Mutating an antibody Fv against a putative phage associated protein from Pseudomonadota

Target sequence: MIDGQPITLGGREFVAPPVPFSCMRRFADVFEGRATPTVEVMADIVFAALKRNYPDLDQKVFEDECLDVGNLNLAFRAVMQASSAREAAPSGEA

Starting Fv, numbered sequentially along each chain: VH: EVQLVESGGGLVQPGGSLRLSCAASGFTISSYSIHWVRQAPGKGLEWIGEIYAEYNYKNVHEKFKDRFTISVDKAKNSAYLQMNSLRAEDTAVYYCTREGEGLFLRFALDVWGQGTLVTVSS VL: DIQLTQSPSSLSASVGDRVTITCRASESYFGILPHFIQWYQQKPGKAPKLLIYALSSLQSGVPSRFSGSGSGTDFTLTISSLQPEDFATYYCQQLLFGGTFGQGTKLEIK

Structure prediction before any mutation:
């Protein structure tokens, strides 16, 4: 499991890792500041990050049972915090 | 009407402890992220940390993590800031504040209490 | 930690002047940060008041003379025609990467 920010969504506990590079490429316009993220884009970013630690996580189930309008901001912040707080540590360090 | 009211400030000696309260009215405190922010006399705003009780989330700045604890009592609809090992530099007005409603206002602090003064003096 | 540095630290201006206050982030973190920048006004002895959220959106009840803009690591608050009631200290802030306030800009009216 990749280190990250602990968060509880829909009564389930997650560790939110940094966004994967493929996610940054898919949403390059958002990550480069050319576009404001929409609700759908924020949810997609959160899911892409969590999928790294939870490979069996189904997106429709996650969005139906874990995310809601009250916690999307918290989930997005956790993923962004994990992405920004990550040091340039060598592989194999905690 | 949505309100936050801080209480529990006062004079305390260095090394002492103090618990500040933040009473919420007009909304359920555990359904929002609640933040503590302080301001030393004549100085700027300093973020201490946050708690979002419904989602078991806390984030306290590393500067305060070993001395300050944030908690929520759902039954009393209140948040608390427990401060231990207090120092003179902890003298400040302490505010509790709430994130707003809606997608982007949930990244902003739109409801503020009036603050409570903590003085740490030898 | 992300740091927000405001300039100037203080500023004097006359009623009717256009005033610009700047806020600079220490890191650009993907370029996403601008959409999550807030500005607060604080008058002496009072709690801060939210003016602008999401870079440029005015909070309810805030006069249209206030505006926010920016990109990358550089953000600005502009008061298009300064009024006597705008004498205050202004803070930029973000909550995306932990919580951070700028150190503040004190606006004095001559």
């Amino acid at each position: 499991m990749i280190d990250g920010q602990p968060i509880t969504l829909g009564g389930r506990e997650f560790v939110a890792p940094p966004v994967p590079f493929s996610c940054m490429r898919r949403f390059a316009d958002v990550f480069e500041g050319r576009a404001t993220p929409t609700v759908e884009v924020m949810a997609d970013i959160v899911f892409a990050a969590l999928k790294r630690n939870y490979p069996d996580l189904d997106q429709k189930v996650f969005e139906d049972e874990c995310l809601d309008v009250g916690n999307l901001n918290l989930a997005f912040r956790a993923v962004m915090q994990a992405s920004s707080a990550r040091e340039a540590a060598p592989s194999g360090e905690a | 009407e949505v309100q936050l009211v801080e209480s529990g400030g006062g004079l305390v000696q260095p090394g002492g402890s103090l618990r500040l309260s933040c009473a919420a009215s007009g909304f359920t405190i555990s359904s929002y992220s609640i933040h503590w922010v302080r301001q030393a006399p004549g100085k700027g705003l300093e973020w201490i940390g946050e708690i979002y009780a419904e989602y078991n989330y806390k984030n306290v700045h590393e500067k305060f993590k070993d001395r300050f604890t944030i908690s929520v009592d759902k039954a009393k609809n209140s948040a608390y800031l427990q401060m231990n090992s207090l120092r003179a530099e902890d003298t400040a007005v302490y505010y509790c504040t709430r994130e707003g409603e809606g997608l982007f206002l949930r990244f902003a602090l739109d409801v503020w209490g009036q603050g409570t003064l903590v003085t740490v003096s030898s | 930690d992300i740091q927000l540095t405001q300039s100037p630290s203080s500023l004097s201006a006359s009623v009717g002047d256009r005033v610009t206050i700047t806020c600079r982030a220490s890191e650009s973190y993907f370029g996403i940060l601008p959409h999550f920048i807030q500005w607060y006004q604080q008058k002496p002895g009072k709690a801060p008041k939210l003016l602008i959220y999401a870079l440029s959106s005015l909070q309810s009840g805030v006069p249209s003379r206030f505006s926010g803009s920016g990109s990358g690591t550089d953000f600005t608050l502009t008061i298009s025609s300064l009024q006597p009631e705008d004498f205050a200290t202004y803070y930029c802030q973000q909550l995306l990467f932990g919580g951070t306030f700028g150190q503040g800009t004190k606006l004095e009216i001559k």

All structures and binding outcomes here were computed, and no affinity measurement backs them.

The first mutant was light G98H, at a CDR-L3 glycine that only grazed target Gln81. The swap was predicted to impair binding. The histidine found no stable partner, and neighbouring light Leu96 and Phe97 lost contact with target Arg77 and Met80, respectively. The added bulk may have disturbed the loop.

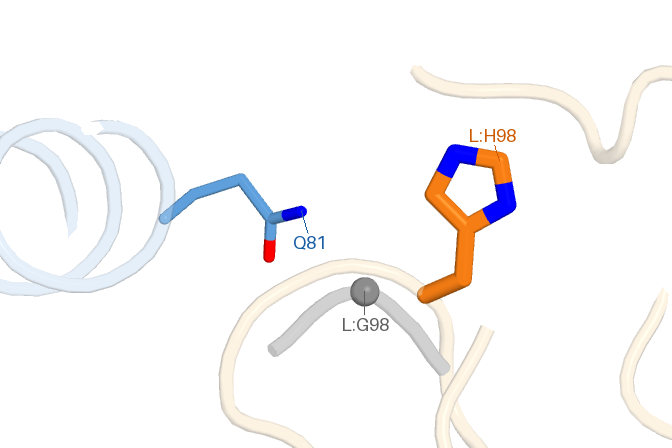
Light G98H near target Gln81, with the old side chain gray, the new one orange and target residues blue. In every panel, a dashed line is a polar contact in that particular model; the description keeps to bonds found in a majority of the models.

Heavy Y57L + light G31K changed a tyrosine resting on target Leu74 and a glycine whose backbone hydrogen-bonded to that of target Phe31. The pair ranked lower than the reference, still the starting Fv. The leucine touched target Gln5 and Leu74, and the lysine kept the backbone bond while reaching target Glu32. Hydrogen bonds from heavy Glu99 to target Asn73 and light His35 to target Ala35 disappeared, though neither swap could be blamed individually.

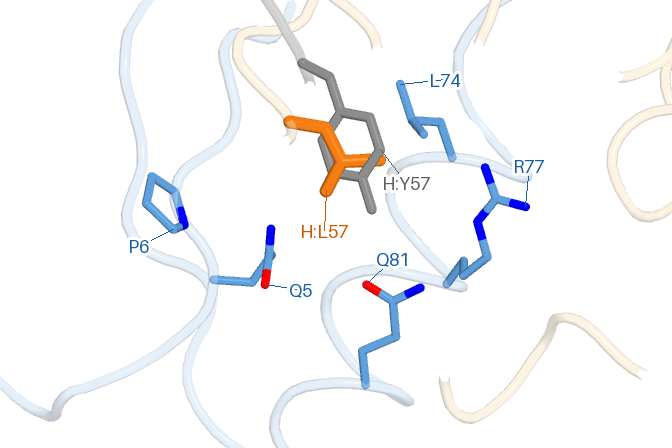
Heavy Y57L with target Gln5, Pro6, Leu74, Arg77 and Gln81.

Light H35Y replaced a histidine lying along target Ala35, Thr36 and Pro37 and hydrogen-bonding to the first two. It was predicted to be tolerated. Tyrosine covered the same stretch, exchanging the Thr36 bond for one to the target Gly33 backbone, so either polar ring seemed to suit this loop.

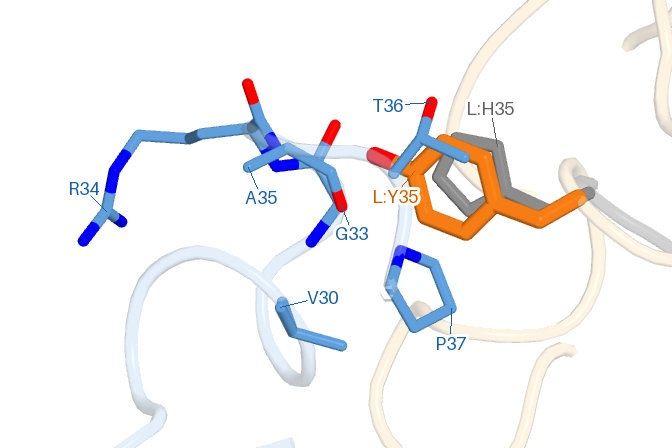
Light H35Y beside target Gly33, Ala35, Thr36 and Pro37.

In heavy Y55D + light Y29F, the heavy tyrosine had bonded to target Asp68 and touched Gly70, Asn71 and Leu74, while the light one leaned on target Ser84. The modelled interface was essentially unchanged in quality. Aspartate lay against target Thr8 and Leu9 and hydrogen-bonded to Gly10 and Asn71; phenylalanine just brushed target Glu87. New contacts may have offset those lost.

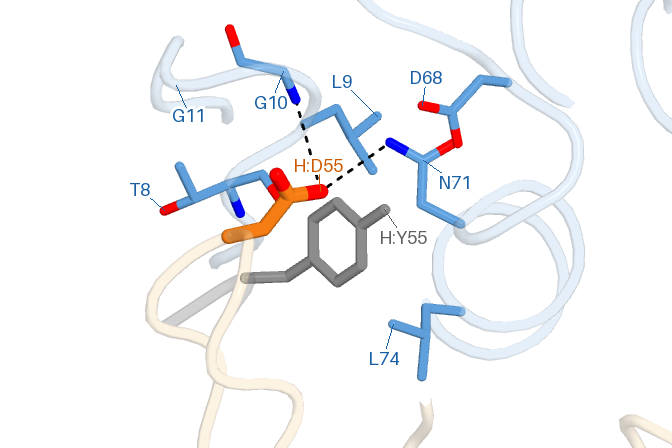
Heavy Y55D with target Thr8, Leu9, Gly10, Asp68, Asn71 and Leu74.

Light G31S altered the glycine paired with the target Phe31 backbone. The mutant ranked level with the reference. Serine gave up that bond, while heavy Tyr55 gained a backbone bond to target Thr8, perhaps in compensation.

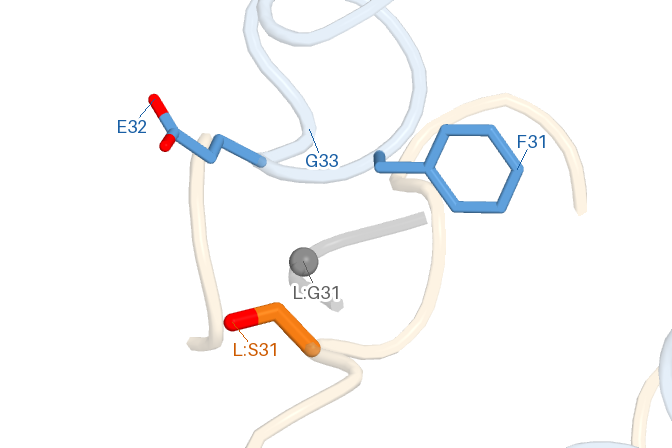
Light G31S beside target Phe31, Glu32 and Gly33.

Light Y29R + G31K put positive charges in place of the tyrosine on target Ser84 and that same glycine. The combination was predicted to improve binding and became the reference. Arginine hydrogen-bonded to the target Ser83 backbone, and lysine retained the Phe31 bond while lying against target Glu32. Heavy Tyr55 traded target Asp68 for the Thr8 backbone, and heavy Tyr57 added target Gln5 and Ala78. Nearby target acids plausibly favored the charges, but G31K had also been in a lower-ranked pair and could not take the credit alone.

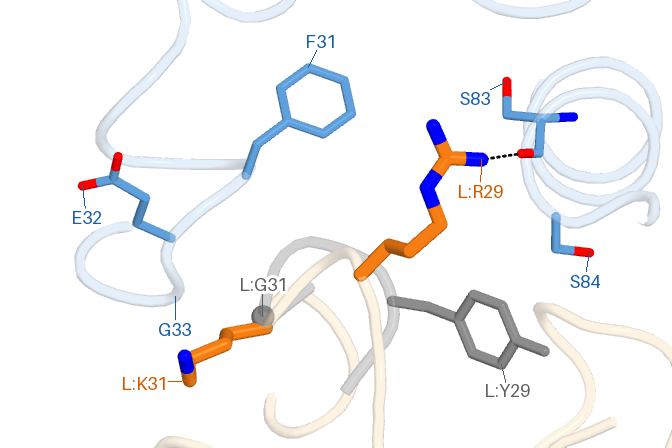
Light Y29R + G31K with target Phe31, Glu32, Gly33, Ser83 and Ser84.

Heavy S33R enlarged a CDR-H1 serine at the fringe of target Arg77. The modelled interface deteriorated. The new arginine pressed against Arg77, the Fv moved on the target, and heavy Tyr55 and Tyr57 lost their hold on the target's N-terminal strand. Repulsion between like charges was the likely cause.

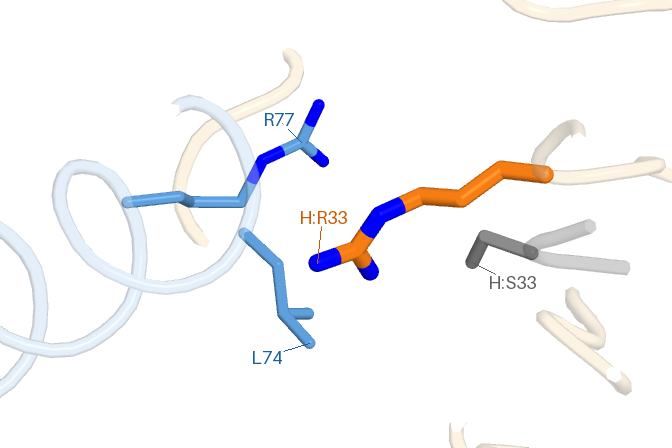
Heavy S33R with target Leu74 and Arg77.

Light L95E introduced an acid where leucine now made only glancing contact with target Arg77. It was predicted to be severely damaging, although the glutamate formed a salt bridge with that arginine. Heavy Glu50 and Glu99 already served Arg77, so another carboxylate may have cost more in desolvation and repulsion than it returned.

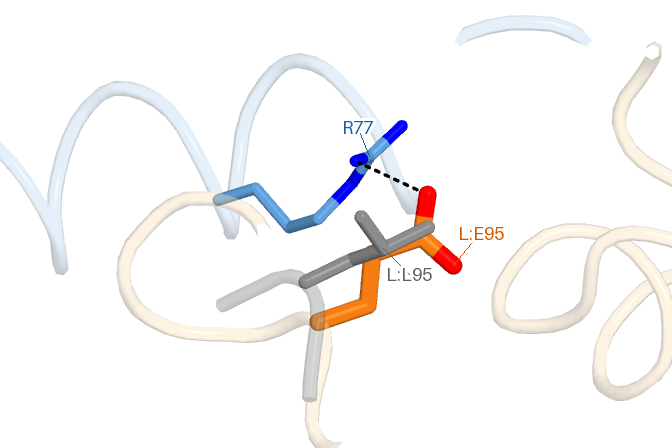
Light L95E beside target Arg77.

Heavy Y52F + Y55Q changed two tyrosines on target Leu74, the second also touching target Asn71 and bonding to the Thr8 backbone. This mutant ranked lower. Both replacements still met Leu74, but the Asn71 and Thr8 contacts went, the Fv settled differently, and heavy Tyr57 left target Gln5, Ile7 and Ala78. Weaker anchoring of CDR-H2 was a plausible explanation.

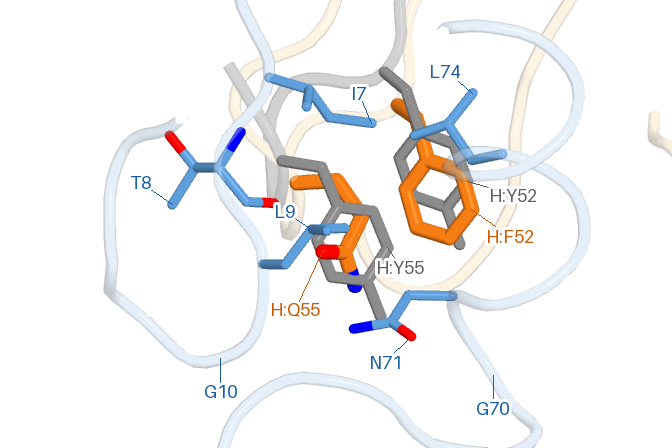
Heavy Y52F + Y55Q with target Ile7, Thr8, Asn71 and Leu74.

Heavy L103G + light L95Y replaced two loosely engaged leucines, the heavy one near target Val69 and Asn73, the light one near target Arg77. The modelled interface improved, and both swaps were carried forward. Glycine stayed close to Asn73, tyrosine settled against Arg77, and heavy Phe104 gained target Met42. A neutral ring can accommodate arginine without adding charge, and glycine may have let CDR-H3 relax, but their contributions were not separated.

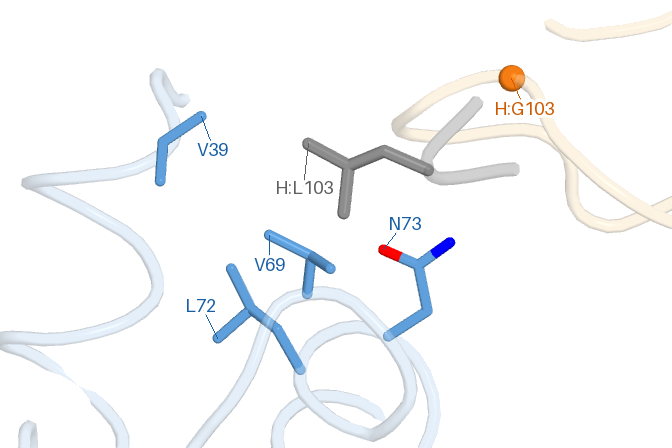
Heavy L103G with target Val39, Val69, Leu72 and Asn73.

Light P34K changed a proline with no persistent target contact. The swap was predicted to be advantageous and joined the reference. Lysine lay against target Gly33 and hydrogen-bonded to its backbone, while light Ile32 gained a backbone bond to target Phe31, although light His35 lost its bond to target Thr36. Removing the proline's constraint probably let CDR-L1 fit the target backbone more closely.

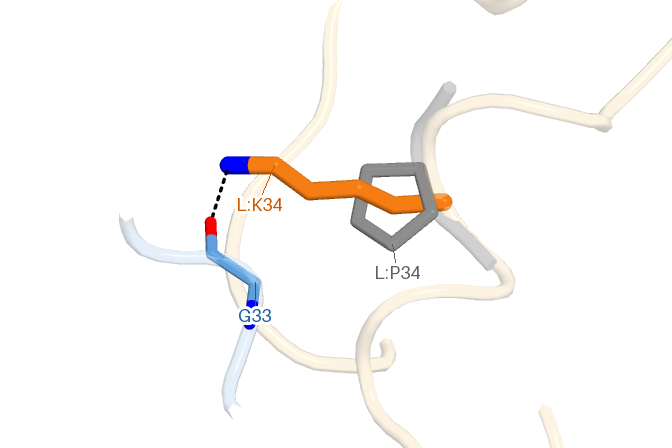
Light P34K beside target Gly33.

Light K31Y + Y95F altered the lysine at target Phe31 and Glu32 and the tyrosine against target Arg77. It ranked far lower. The new tyrosine preserved the lysine's contacts, but phenylalanine scarcely reached Arg77, and a salt bridge that light Arg29 had by now formed with target Glu87 broke. Losing the charge, the hydroxyl or both could have been responsible.

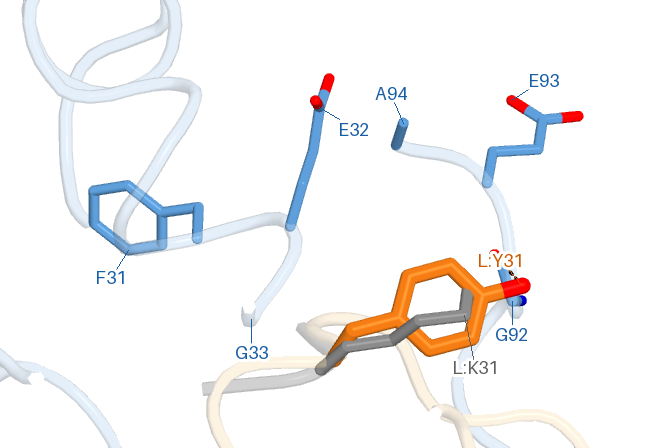
Light K31Y with target Phe31, Glu32 and Gly33.

Heavy F104W + light F97S changed two phenylalanines, the heavy one covering target Pro37, Thr38, Val39 and Met42, the light one target Met80 and Ser84. The modelled interface deteriorated sharply. Tryptophan kept the same partners, whereas serine exchanged its predecessor's for a hydrogen bond to target Gln81; the light Arg29 salt bridge also went. Lost packing over Met80 seemed the likelier problem, though a poor tryptophan fit could not be excluded.

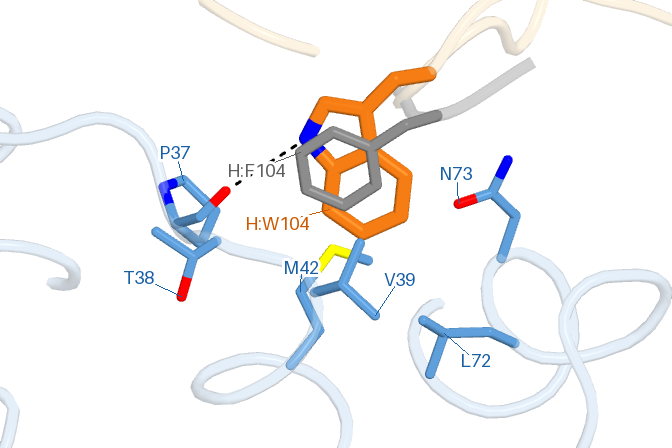
Heavy F104W with target Pro37, Thr38, Val39 and Met42.

Heavy Y52L + light L96M replaced the tyrosine on target Leu74 and a leucine against target Phe76 and Met80. The pair was predicted to impair binding greatly. Both kept those partners, and methionine added target Arg77, yet the Fv was repositioned and heavy Tyr55 and Tyr57 lost target Thr8, Gln5 and Ala78. Side-chain shape may have mattered here beyond hydrophobicity alone.

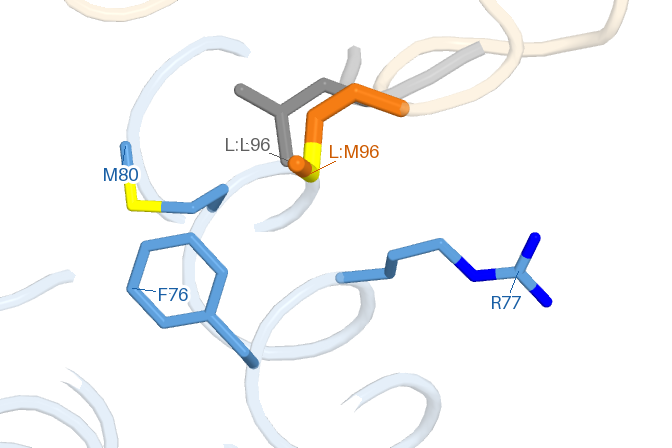
Light L96M with target Phe76, Arg77 and Met80.

Heavy E99W + light R29Y changed the salt-bridge partners of target Arg77 and Glu87, respectively. The mutant fell far below the reference. Tryptophan lay across target Asn73, Leu74 and Arg77, and tyrosine merely skimmed target Phe31. The rings apparently could not make up for the lost charge pairing.

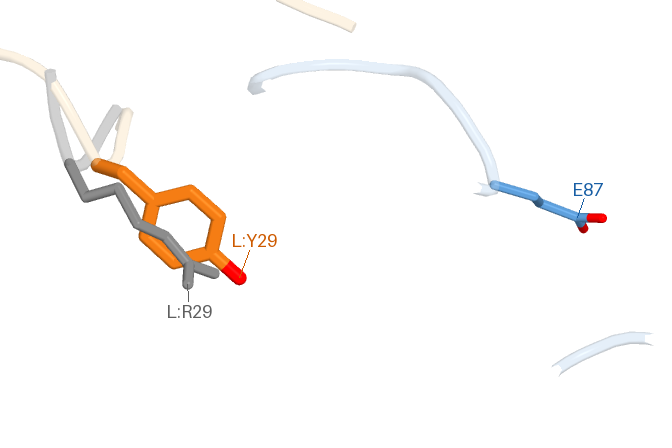
Light R29Y near target Glu87.

Heavy F107N + light R29E replaced the phenylalanine against target Asn73 and Arg77 and the arginine paired with target Glu87. This was predicted to be damaging. Asparagine hydrogen-bonded to Asn73, but heavy Gly103 lost its own bond there, and the glutamate held no lasting contact. Reduced aromatic packing and charge reversal near Glu87 were both plausible causes.

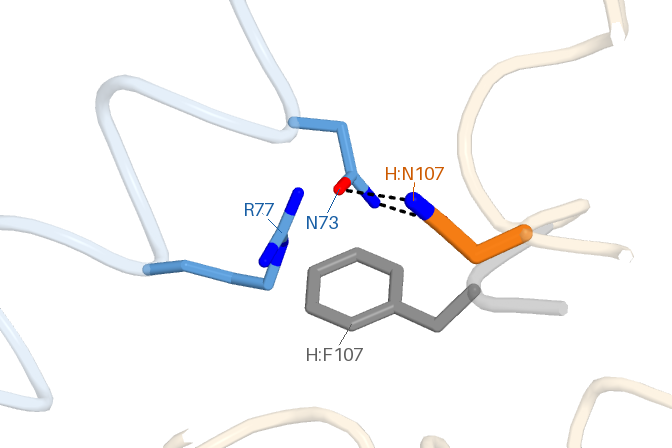
Heavy F107N with target Asn73 and Arg77.

Light I32F enlarged an isoleucine nestled among target Val30, Pro37 and Phe76 and backbone-bonded to target Phe31. The predicted damage was large. The ring touched target Val30, Phe31, Phe76 and Met80, but the backbone bond vanished, and it, light His35 and heavy Phe104 all lost target Pro37. The site was probably too tight for phenylalanine.

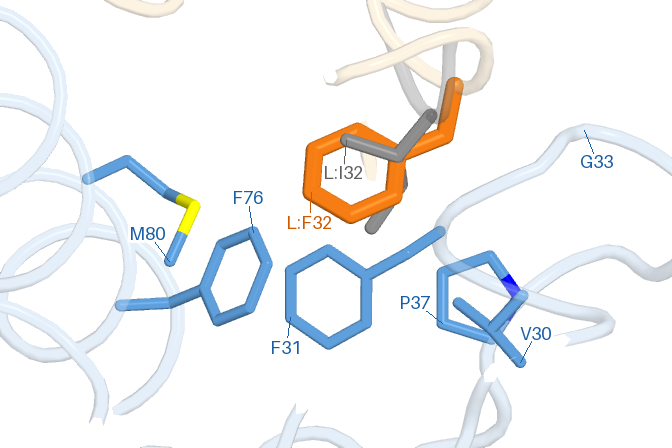
Light I32F among target Val30, Phe31, Pro37, Phe76 and Met80.

Heavy Y52W changed the ring lying on target Leu74. It was predicted to be tolerated, with no clear gain, and was not kept. Tryptophan maintained that contact and heavy Ser33 gained a hydrogen bond to target Arg77, suggesting room for a larger aromatic.

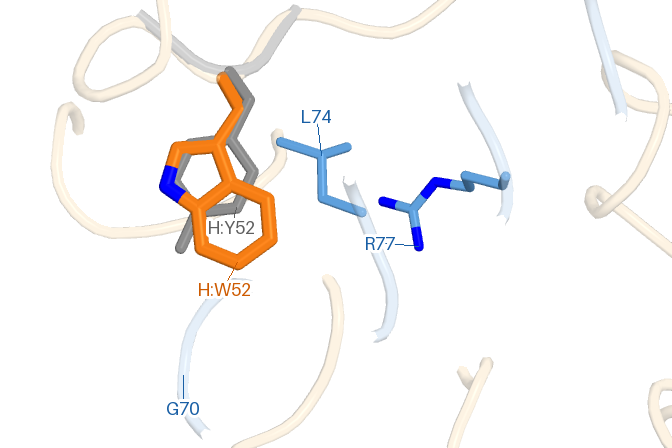
Heavy Y52W with target Gly70, Leu74 and Arg77.

The best design carried heavy L103G and light Y29R + G31K + P34K + L95Y. It ranked far higher than the start, and its interface was modelled with confidence.

Final sequence: VH: EVQLVESGGGLVQPGGSLRLSCAASGFTISSYSIHWVRQAPGKGLEWIGEIYAEYNYKNVHEKFKDRFTISVDKAKNSAYLQMNSLRAEDTAVYYCTREGEGGFLRFALDVWGQGTLVTVSS VL: DIQLTQSPSSLSASVGDRVTITCRASESRFKILKHFIQWYQQKPGKAPKLLIYALSSLQSGVPSRFSGSGSGTDFTLTISSLQPEDFATYYCQQYLFGGTFGQGTKLEIK

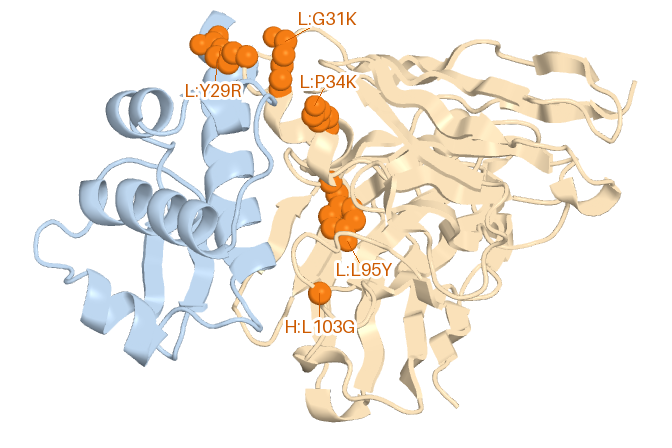
The final complex, with the target pale blue, the Fv pale orange and side chains differing from the start as orange spheres.

Overall, the predictions favored meeting target Arg77 with the acids heavy Glu50 and Glu99 and the neutral rings of heavy Phe107 and light Tyr95. Around target Phe76 and Met80 they favored the fitted hydrophobic set of light Ile32, Leu96 and Phe97, with heavy Phe104 over target Pro37 to Met42. Heavy positions 52, 55 and 57 did well as aromatics on target Leu74, with Tyr55 and Tyr57 also engaging the N-terminal strand. CDR-L1 fared best with positive residues near target Glu87 and Glu32, lysine replacing light Pro34, a polar ring at light 35 and backbone bonds to target Phe31 and Gly33. Only P34K showed its predicted benefit in isolation; the other retained swaps came in pairs.

The predictions argued against a positive charge at heavy 33, another acid at light 95, and extra bulk at light 32 or 98. Paired mutants also cautioned against trading the salt bridges for rings, or the packed phenylalanines for small polar residues.